# A minibinder against a germin-like protein

The starting design is a 63-residue minibinder that lays two helices across strands and neighbouring loops of its target, a germin-like protein from flowering plants (Mesangiospermae).

Target sequence: MSSRMSAWFVVNVVLLSMHLVSASDSDPLQDYCIPNPELSSLFPSSCKNSSLVTVDDFVFSGIKSPGDSMKTGFSSIPVGSSAFPGLNTLGMSFVRADFEPGGINVPHYHPRATEVAFVLEGTIYSGFVDSRNRVFAKVLEKGEVMVFPRGLLHFQMNVGDTTATILGSFNSQNPG

Starting design: DDDDDEFSVEKLEAIKADTDEFFDKRPGKSKRAKRFKKRFDKELIKLIKEAEEEERRRRRRRR

Modelled complex:
Amino acid sequence: MSSRMSAWFVVNVVLLSMHLVSASDSDPLQDYCIPNPELSSLFPSSCKNSSLVTVDDFVFSGIKSPGDSMKTGFSSIPVGSSAFPGLNTLGMSFVRADFEPGGINVPHYHPRATEVAFVLEGTIYSGFVDSRNRVFAKVLEKGEVMVFPRGLLHFQMNVGDTTATILGSFNSQNPG
Amino acid sequence: DDDDDEFSVEKLEAIKADTDEFFDKRPGKSKRAKRFKKRFDKELIKLIKEAEEEERRRRRRRR
């Protein structure tokens, strides 16, 4: 066997190993950190004593109902770590958005997160703009999902006859 | 040293061009579809105007 064939095998094993490692998500150092309500303003990194943690620290009930539709027939309820302390240190947040017919979530972006938007009800014209100024847009139906890559400008409009609902999920507890 | 400005005139105009084409290609242009397009255009034009003003402010600050 030539030395070039041996090096070829080593390079391929290293590349395969790197792919296996890079597929893993980061694990937290501890299961959770619920902010201590008495100390969080002075010591933001302090966690509630684990003996005082309950199931209710991990439950959020504030999106059982839609937000109040106002100017454009659109409302959103963002659920980040400040509103839902159980998300703290867990690298996620989400939003419930509701759209009257013709309601618009105007072009906007989230500098620190990718968003995955799930259409729970209705019909949404949904799109984003990439760094080359290309628009990717489609009419989404109930049960369809769209990805908005991190930091890209995106928009949504209810093009149907009934109320539409989206659940958006972010890979940051503070997407911006 | 320039921040990425995703909220640019060029990107907003790209969105408007795409939505203009989307609404033009819809079969059966109803009164509702025309109302939805008019509402969307109003919001986009407002945002384009704001983006244009911000770009002019940046140019004046550089002078």
């Amino acid at each position: 066997m030539s030395s070039r064939m041996s090096a070829w095998f080593v390079v391929n094993v290293v590349l395969l190993s790197m792919h296996l490692v890079s597929a893993s998500d980061s694990d937290p150092l501890q299961d959770y950190c619920i902010p201590n309500p008495e100390l969080s303003s002075l010591f933001p990194s302090s966690c509630k004593n684990s003996s005082l943690v309950t199931v209710d620290d991990f439950v959020f009930s504030g999106i059982k109902s839609p937000g109040d539709s106002m100017k454009t027939g659109f409302s959103s309820i963002p659920v980040g770590s400040s509103a839902f302390p159980g998300l703290n240190t867990l690298g996620m947040s989400f939003v419930r958005a509701d759209f009257e017919p013709g309601g618009i979530n105007v072009p906007h972006y989230h500098p620190r997160a990718t968003e995955v938007a799930f259409v729970l009800e209705g019909t949404i014209y949904s799109g984003f703009v990439d760094s080359r100024n290309r628009v990717f847009a489609k009419v989404l139906e109930k049960g369809e999902v769209m990805v908005f890559p991190r930091g890209l400008l995106h928009f949504q409009m209810n093009v149907g006859d009934t109320t539409a609902t989206i659940l958006g999920s972010f890979n940051s507890q503070n997407p911006g | 040293d320039d921040d990425d400005d995703e909220f640019s005139v060029e990107k907003l105009e790209a969105i408007k061009a795409d939505t203009d084409e989307f609404f033009d290609k819809r079969p059966g242009k109803s009164k509702r579809a025309k109302r939805f397009k008019k509402r969307f255009d109003k919001e986009l034009i407002k945002l384009i105007k704001e983006a244009e003003e911000e770009e002019r402010r940046r140019r004046r600050r550089r002078r």

The binder's first helix runs over target Val129, Leu153, Phe155 and Tyr125, while its second covers target Pro101, Ile104, Val106 and Met157. Its N-terminal loop reaches target Tyr109. All structures here are computer models, and the binding outcomes are predicted from them rather than measured.

## The two helices on the target's strands

What happens when binder Glu6 goes to Arg, Lys11 to Glu and Phe22 to Tyr?

Prediction: Computed binding goes down sharply. In the starting design, Glu6 rests against the target's Tyr109 region, Lys11 hydrogen-bonds to target Asn133 and the Asp130 backbone, and Phe22 lies on target Tyr125, Val139 and Val159. The new design cannot be placed reliably, so neither the charge reversals nor the added hydroxyl can be singled out. The starting design remains the template, the best design so far, on which each replacement is made.

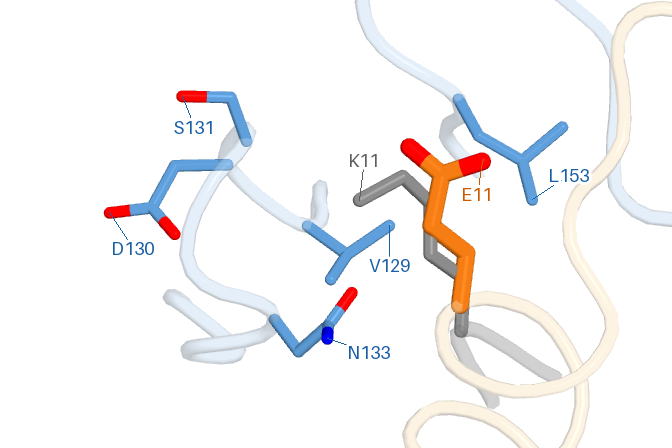
Binder Lys11 to Glu near target Val129, Asp130 and Asn133, with the old side chain gray, the new one orange and target residues blue. The close-ups each come from a single predicted structure, whose polar contacts are dashed; some don't hold up in repeat predictions, and the text doesn't count them.

How does Phe36 to Tyr, in the binder's second helix, fare?

Prediction: It is predicted to improve binding and becomes the template. The ring keeps its place against target Pro101, Gly102, Met157 and Val159, and the residue now hydrogen-bonds to the backbone of target Gly160. Adding a polar link without sacrificing packing probably explains the gain, even though binder Glu10 loses its hydrogen bond to target Asn133.

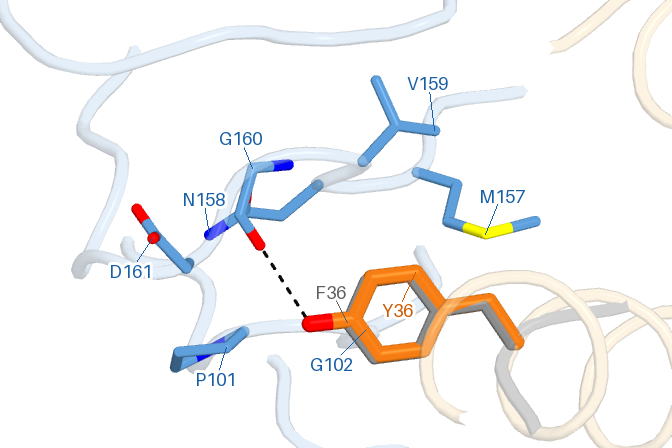
Binder Phe36 to Tyr among target Pro101, Gly102, Met157, Val159 and Gly160.

What follows from Asp18 to Glu in the first helix?

Prediction: The design ranks higher, and Glu18 is carried forward. The longer acid still touches target Val135 but lacks the aspartate's hydrogen bond to target Tyr125. Binder Thr19 gains contact with target Phe155, while binder Phe23 loosens from target Met157. These exchanges do not clearly explain the improvement.

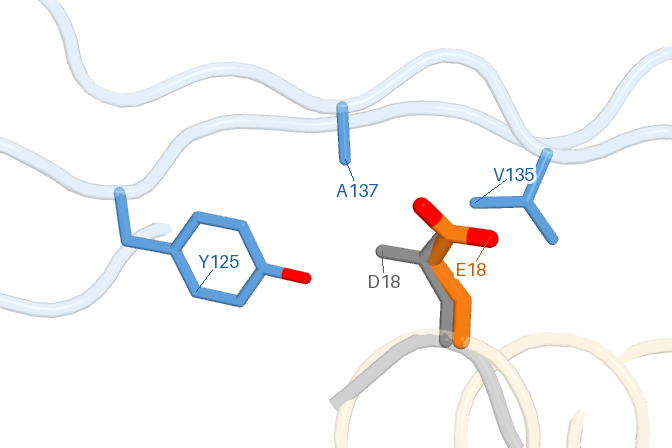
Binder Asp18 to Glu beside target Tyr125, Val135 and Ala137.

What does Phe23 to Tyr do, further along that helix?

Prediction: It is predicted to be severely damaging. Phe23 only grazes target Met157, and tyrosine finds no lasting partner. Binder Tyr36 also loses target Met157, and binder Arg39 loses both its salt bridge to target Glu100 and its packing against target Gly102. The hydroxyl may disturb how the helices sit together, which would let a peripheral residue affect the wider interface.

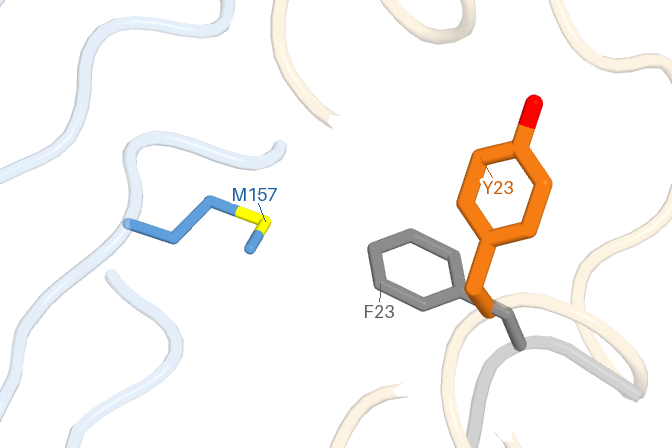
Binder Phe23 to Tyr next to target Met157.

How does a design with Glu6 to Met, Leu12 to Ala and Leu44 to Lys compare?

Prediction: It underperforms in silico. Met6 stays on target Tyr109 and Gly151, trading Leu152 for Pro111. Ala12 no longer reaches target Pro107 and Leu153, and Lys44 gives up a faint contact with that proline. Losing the hydrophobic cover of Leu12 is a plausible cause, but this design does not isolate it.

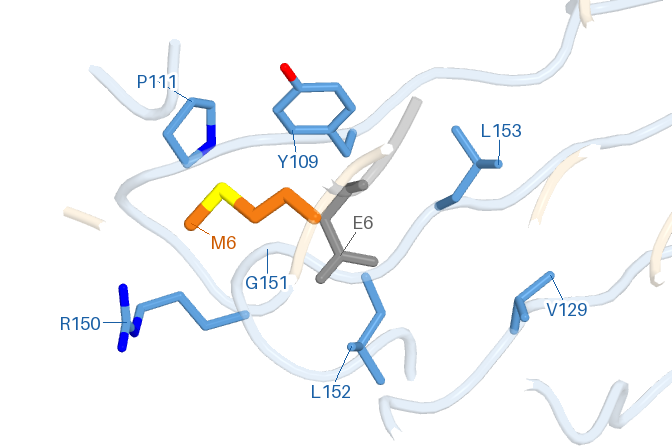
Binder Glu6 to Met near target Tyr109, Pro111, Gly151 and Leu152.

## Around target Val159 and Asp161

What is the effect of Arg32 to Thr in the binder's second helix?

Prediction: Computed binding is about the same, and the template stays. Arginine forms a salt bridge with target Asp161, whereas the short threonine makes no sustained contact. Binder Leu12 also slips off target Leu153. The charge pair seems to add little, as is common where water competes for both partners.

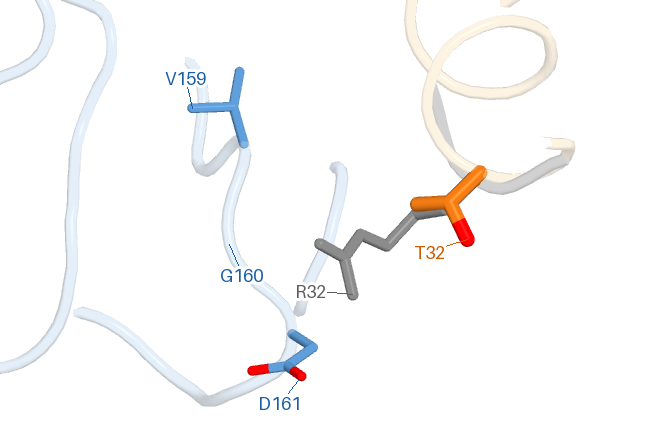
Binder Arg32 to Thr near target Val159, Gly160 and Asp161.

And Arg32 to Met?

Prediction: This design ranks level with the template and is not adopted. Methionine is long enough to lie against target Asp161 but has no charge to pair with it, again suggesting that the salt bridge is dispensable.

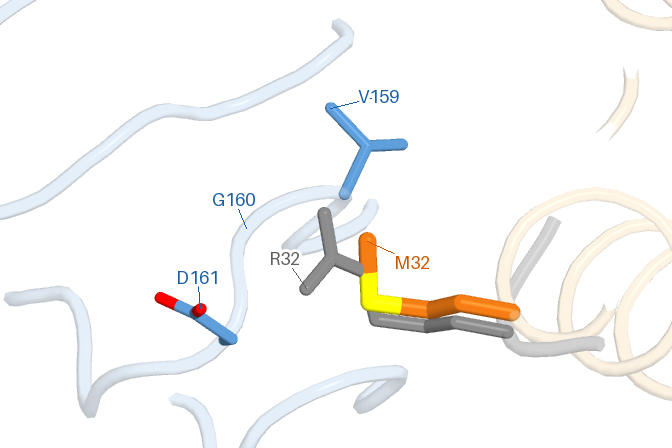
Binder Arg32 to Met near target Val159, Gly160 and Asp161.

What comes of combining Glu10 to Ile, Phe22 to Tyr and Tyr36 to Phe?

Prediction: The combination is predicted to impair binding. Ile10 still touches target Asn133, and Tyr22 keeps the partners of the original ring. Phe36, however, loses the hydrogen bonds to the target backbone at Gly102 and Gly160, along with contact to target Met157, which binder Phe23 picks up. This fits the earlier advantage of Tyr36, though the other replacements may contribute.

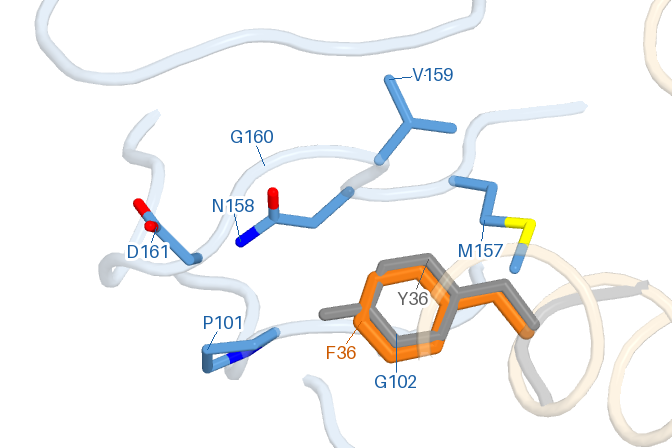
Binder Tyr36 to Phe among target Pro101, Gly102, Met157 and Gly160.

## The first helix and its flanking loops

How does the binder respond to Asp20 to Ala?

Prediction: The replacement is predicted to be tolerated, with no gain, so the template keeps Asp20. Neither side chain engages the target consistently. Binder Phe23 settles against target Met157 and Val159 without an evident benefit.

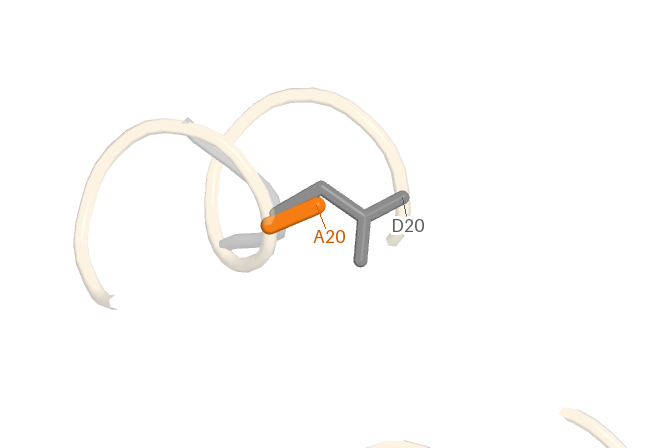
Binder Asp20 to Ala, with no target residue close enough to be drawn.

Where do Lys11 to Gly, Phe22 to Gln and Tyr36 to Trp leave the design?

Prediction: It ranks far lower. Gly11 loses the lysine's hydrogen bonds, and Gln22 retains target Tyr125 but not Val139 or Val159. The bulkier Trp36 moves toward target Thr72, Gly73 and Glu100, hydrogen-bonding to the backbone of target Lys71. The whole binder shifts, and its Glu6 comes away from the target. With several anchors altered together, the loss cannot be assigned to one.

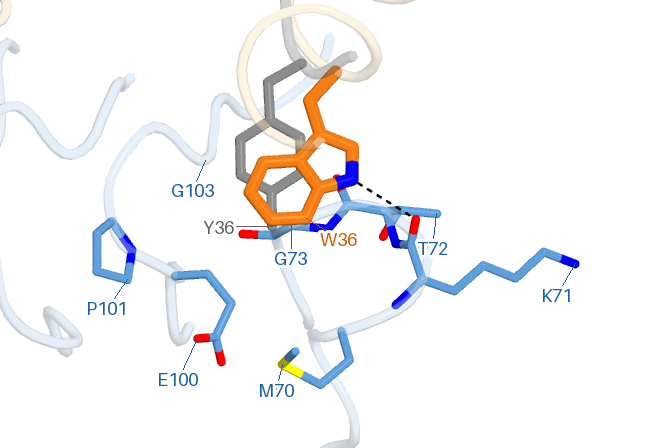
Binder Tyr36 to Trp near target Lys71, Thr72, Gly73 and Glu100, with the old binder laid onto the new pose.

What about Phe22 to Asn alone?

Prediction: Computed binding drops steeply. The phenyl ring spans target Tyr125, Val139 and Val159, while the small, polar asparagine merely brushes Tyr125. Contacts also fall away at binder Glu6, Arg39 and Glu43. This hydrophobic patch appears to need a large nonpolar partner to shield it from water.

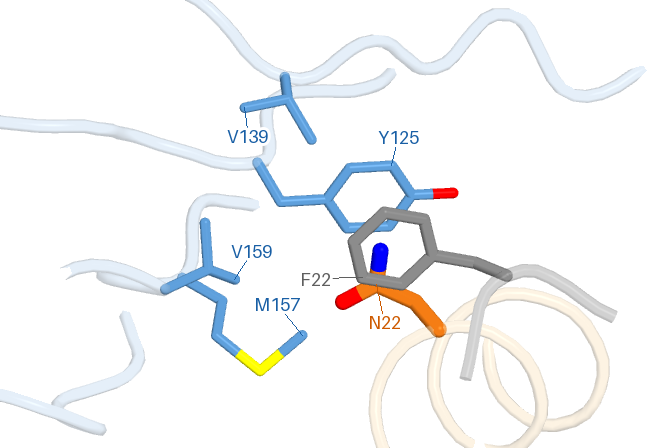
Binder Phe22 to Asn beside target Tyr125, Val139, Met157 and Val159.

How do Phe7 to Met, Thr19 to Gly and Pro27 to Met perform together?

Prediction: The design outperforms the template in silico and takes its place. Met7 preserves the contact with target Leu153, and Met27, in the loop between the helices, reaches target Val159, which proline did not. Gly19 gives up target Phe155 and most of its contact with Tyr125. Meanwhile, binder Glu18 gains a hydrogen bond to target Tyr125 and contact with Ala137, and binder Arg39 meets target Met157 while losing its bridge to Glu100. The new loop contact or a closer seating of the helix could be responsible, but no replacement is tested alone.

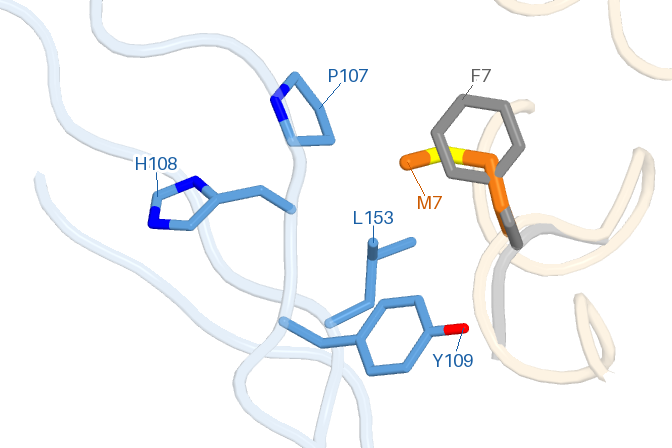
Binder Phe7 to Met near target Pro107, His108, Tyr109 and Leu153.

## The N-terminal loop and the charged rim

What does Glu6 to Ala do on this template?

Prediction: Computed binding holds steady, and the template is unchanged. Alanine still touches target Tyr109. Hydrogen bonds from binder Asp4 to that tyrosine and from binder Lys11 to the target Asp130 backbone disappear at no apparent cost.

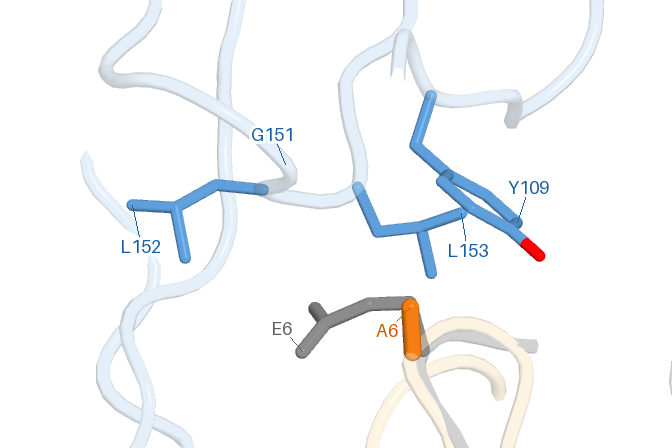
Binder Glu6 to Ala near target Tyr109, Gly151 and Leu152.

What if Glu6 to Ala comes with Glu21 to Lys and Glu43 to Ala?

Prediction: The design ranks about the same and is not carried forward. Position 21 stays clear of the target, and Ala43 only skims target Ile104 and Val106. Binder Met7 joins Ala6 against target Tyr109. The same hydrogen bonds vanish as in the previous design, as does the one from binder Glu18 to target Tyr125, so none looks essential.

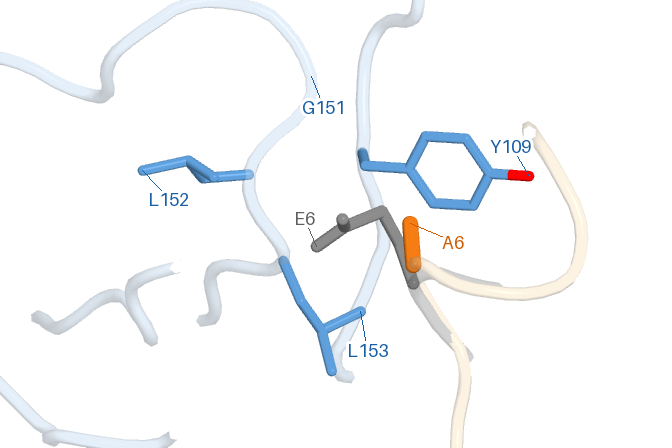
Binder Glu6 to Ala in the combined design, beside target Tyr109 and Leu153.

How does Glu43 to Ala fare by itself?

Prediction: It is predicted to be neutral, and the template keeps Glu43. The glutamate leans on target Val106, which alanine hardly reaches, so that contact probably contributes little.

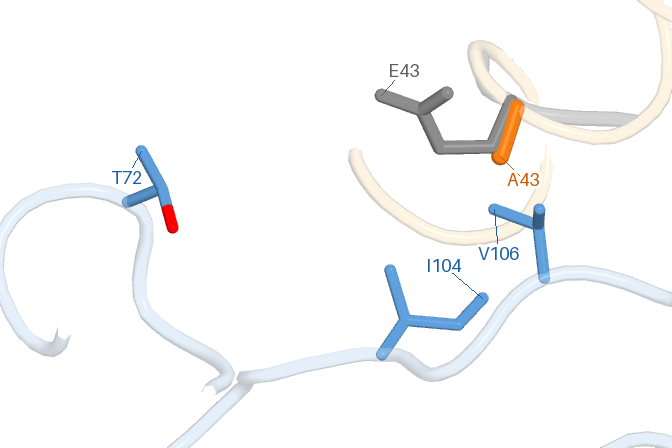
Binder Glu43 to Ala near target Thr72, Ile104 and Val106.

What results from Arg32 to Ser?

Prediction: There is no clear change in computed binding, and the template stands. Serine loses the link to target Asp161, and binder Tyr36 loses its hydrogen bond to target Gly102, while binder Phe23 gains target Val159. As with threonine and methionine, the positive charge appears optional.

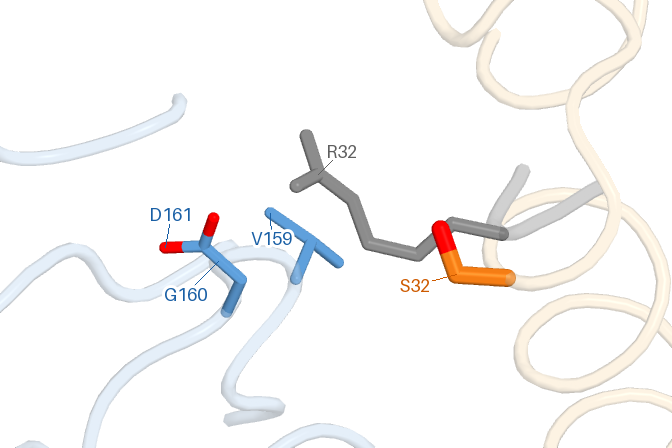
Binder Arg32 to Ser near target Val159, Gly160 and Asp161.

What happens with Asp3 to Glu, Asp4 to Glu and Glu6 to Ala?

Prediction: The design matches the template in silico without displacing it. Position 3 has no regular partner either way, Glu4 drops the hydrogen bond to target Tyr109, and Ala6 stays against that ring. Binder Lys11 again lets go of target Asp130. This acidic stretch seems to be only loosely constrained.

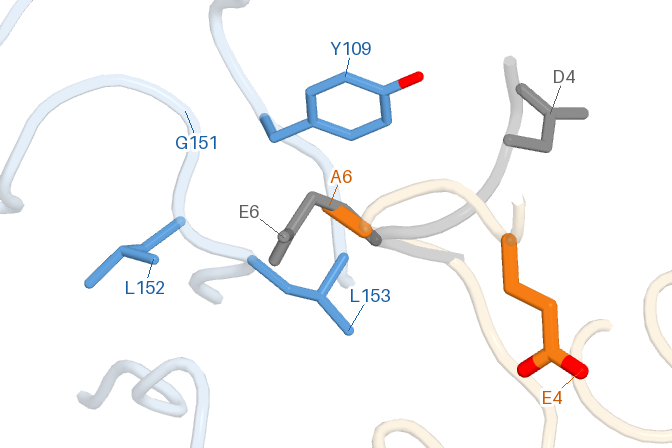
Binder Glu6 to Ala and Asp4 to Glu near target Tyr109, Gly151 and Leu152.

## The whole interface

The best design carries Phe7 to Met, Asp18 to Glu, Thr19 to Gly, Pro27 to Met and Phe36 to Tyr. It ranks far higher than the start in predicted binding, and its interface is modelled with confidence.

Final design: DDDDDEMSVEKLEAIKAEGDEFFDKRMGKSKRAKRYKKRFDKELIKLIKEAEEEERRRRRRRR

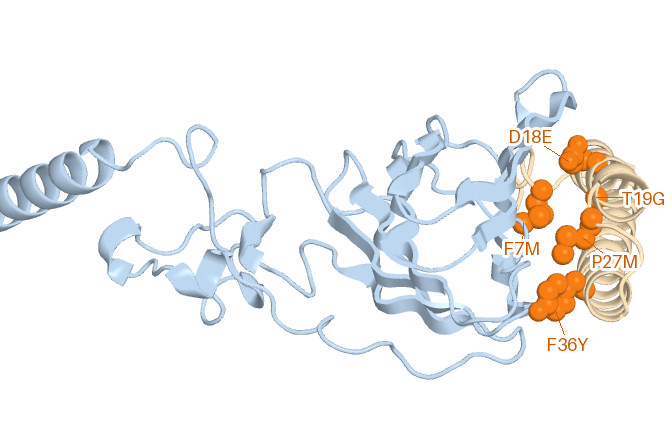
The final complex, with the target pale blue, the binder pale orange and side chains that differ from the start as orange spheres.

The predictions favor a large nonpolar ring at binder position 22, over target Tyr125 and Val139, and tyrosine at 36, where it combines packing with hydrogen bonds to the target backbone. They prefer glutamate to aspartate at 18, and favor Met7, Gly19 and Met27 as a set.

Binder Leu12, Ile15, Phe40 and Leu47 cover the hydrophobic surface around target Ile104, Pro107, Leu153 and Phe155, while binder Lys11 and Arg39 supply hydrogen bonds. The case for keeping these rests mainly on modelled contacts, since none is replaced alone. The charges at binder positions 6, 20, 32 and 43 can each be removed with little predicted effect.

The predictions argue against a small polar residue at 22, tyrosine at 23 and removal of the hydroxyl at 36. They also suggest caution with replacing Lys11, shrinking Leu12 or putting tryptophan at 36, though that evidence comes only from combined replacements.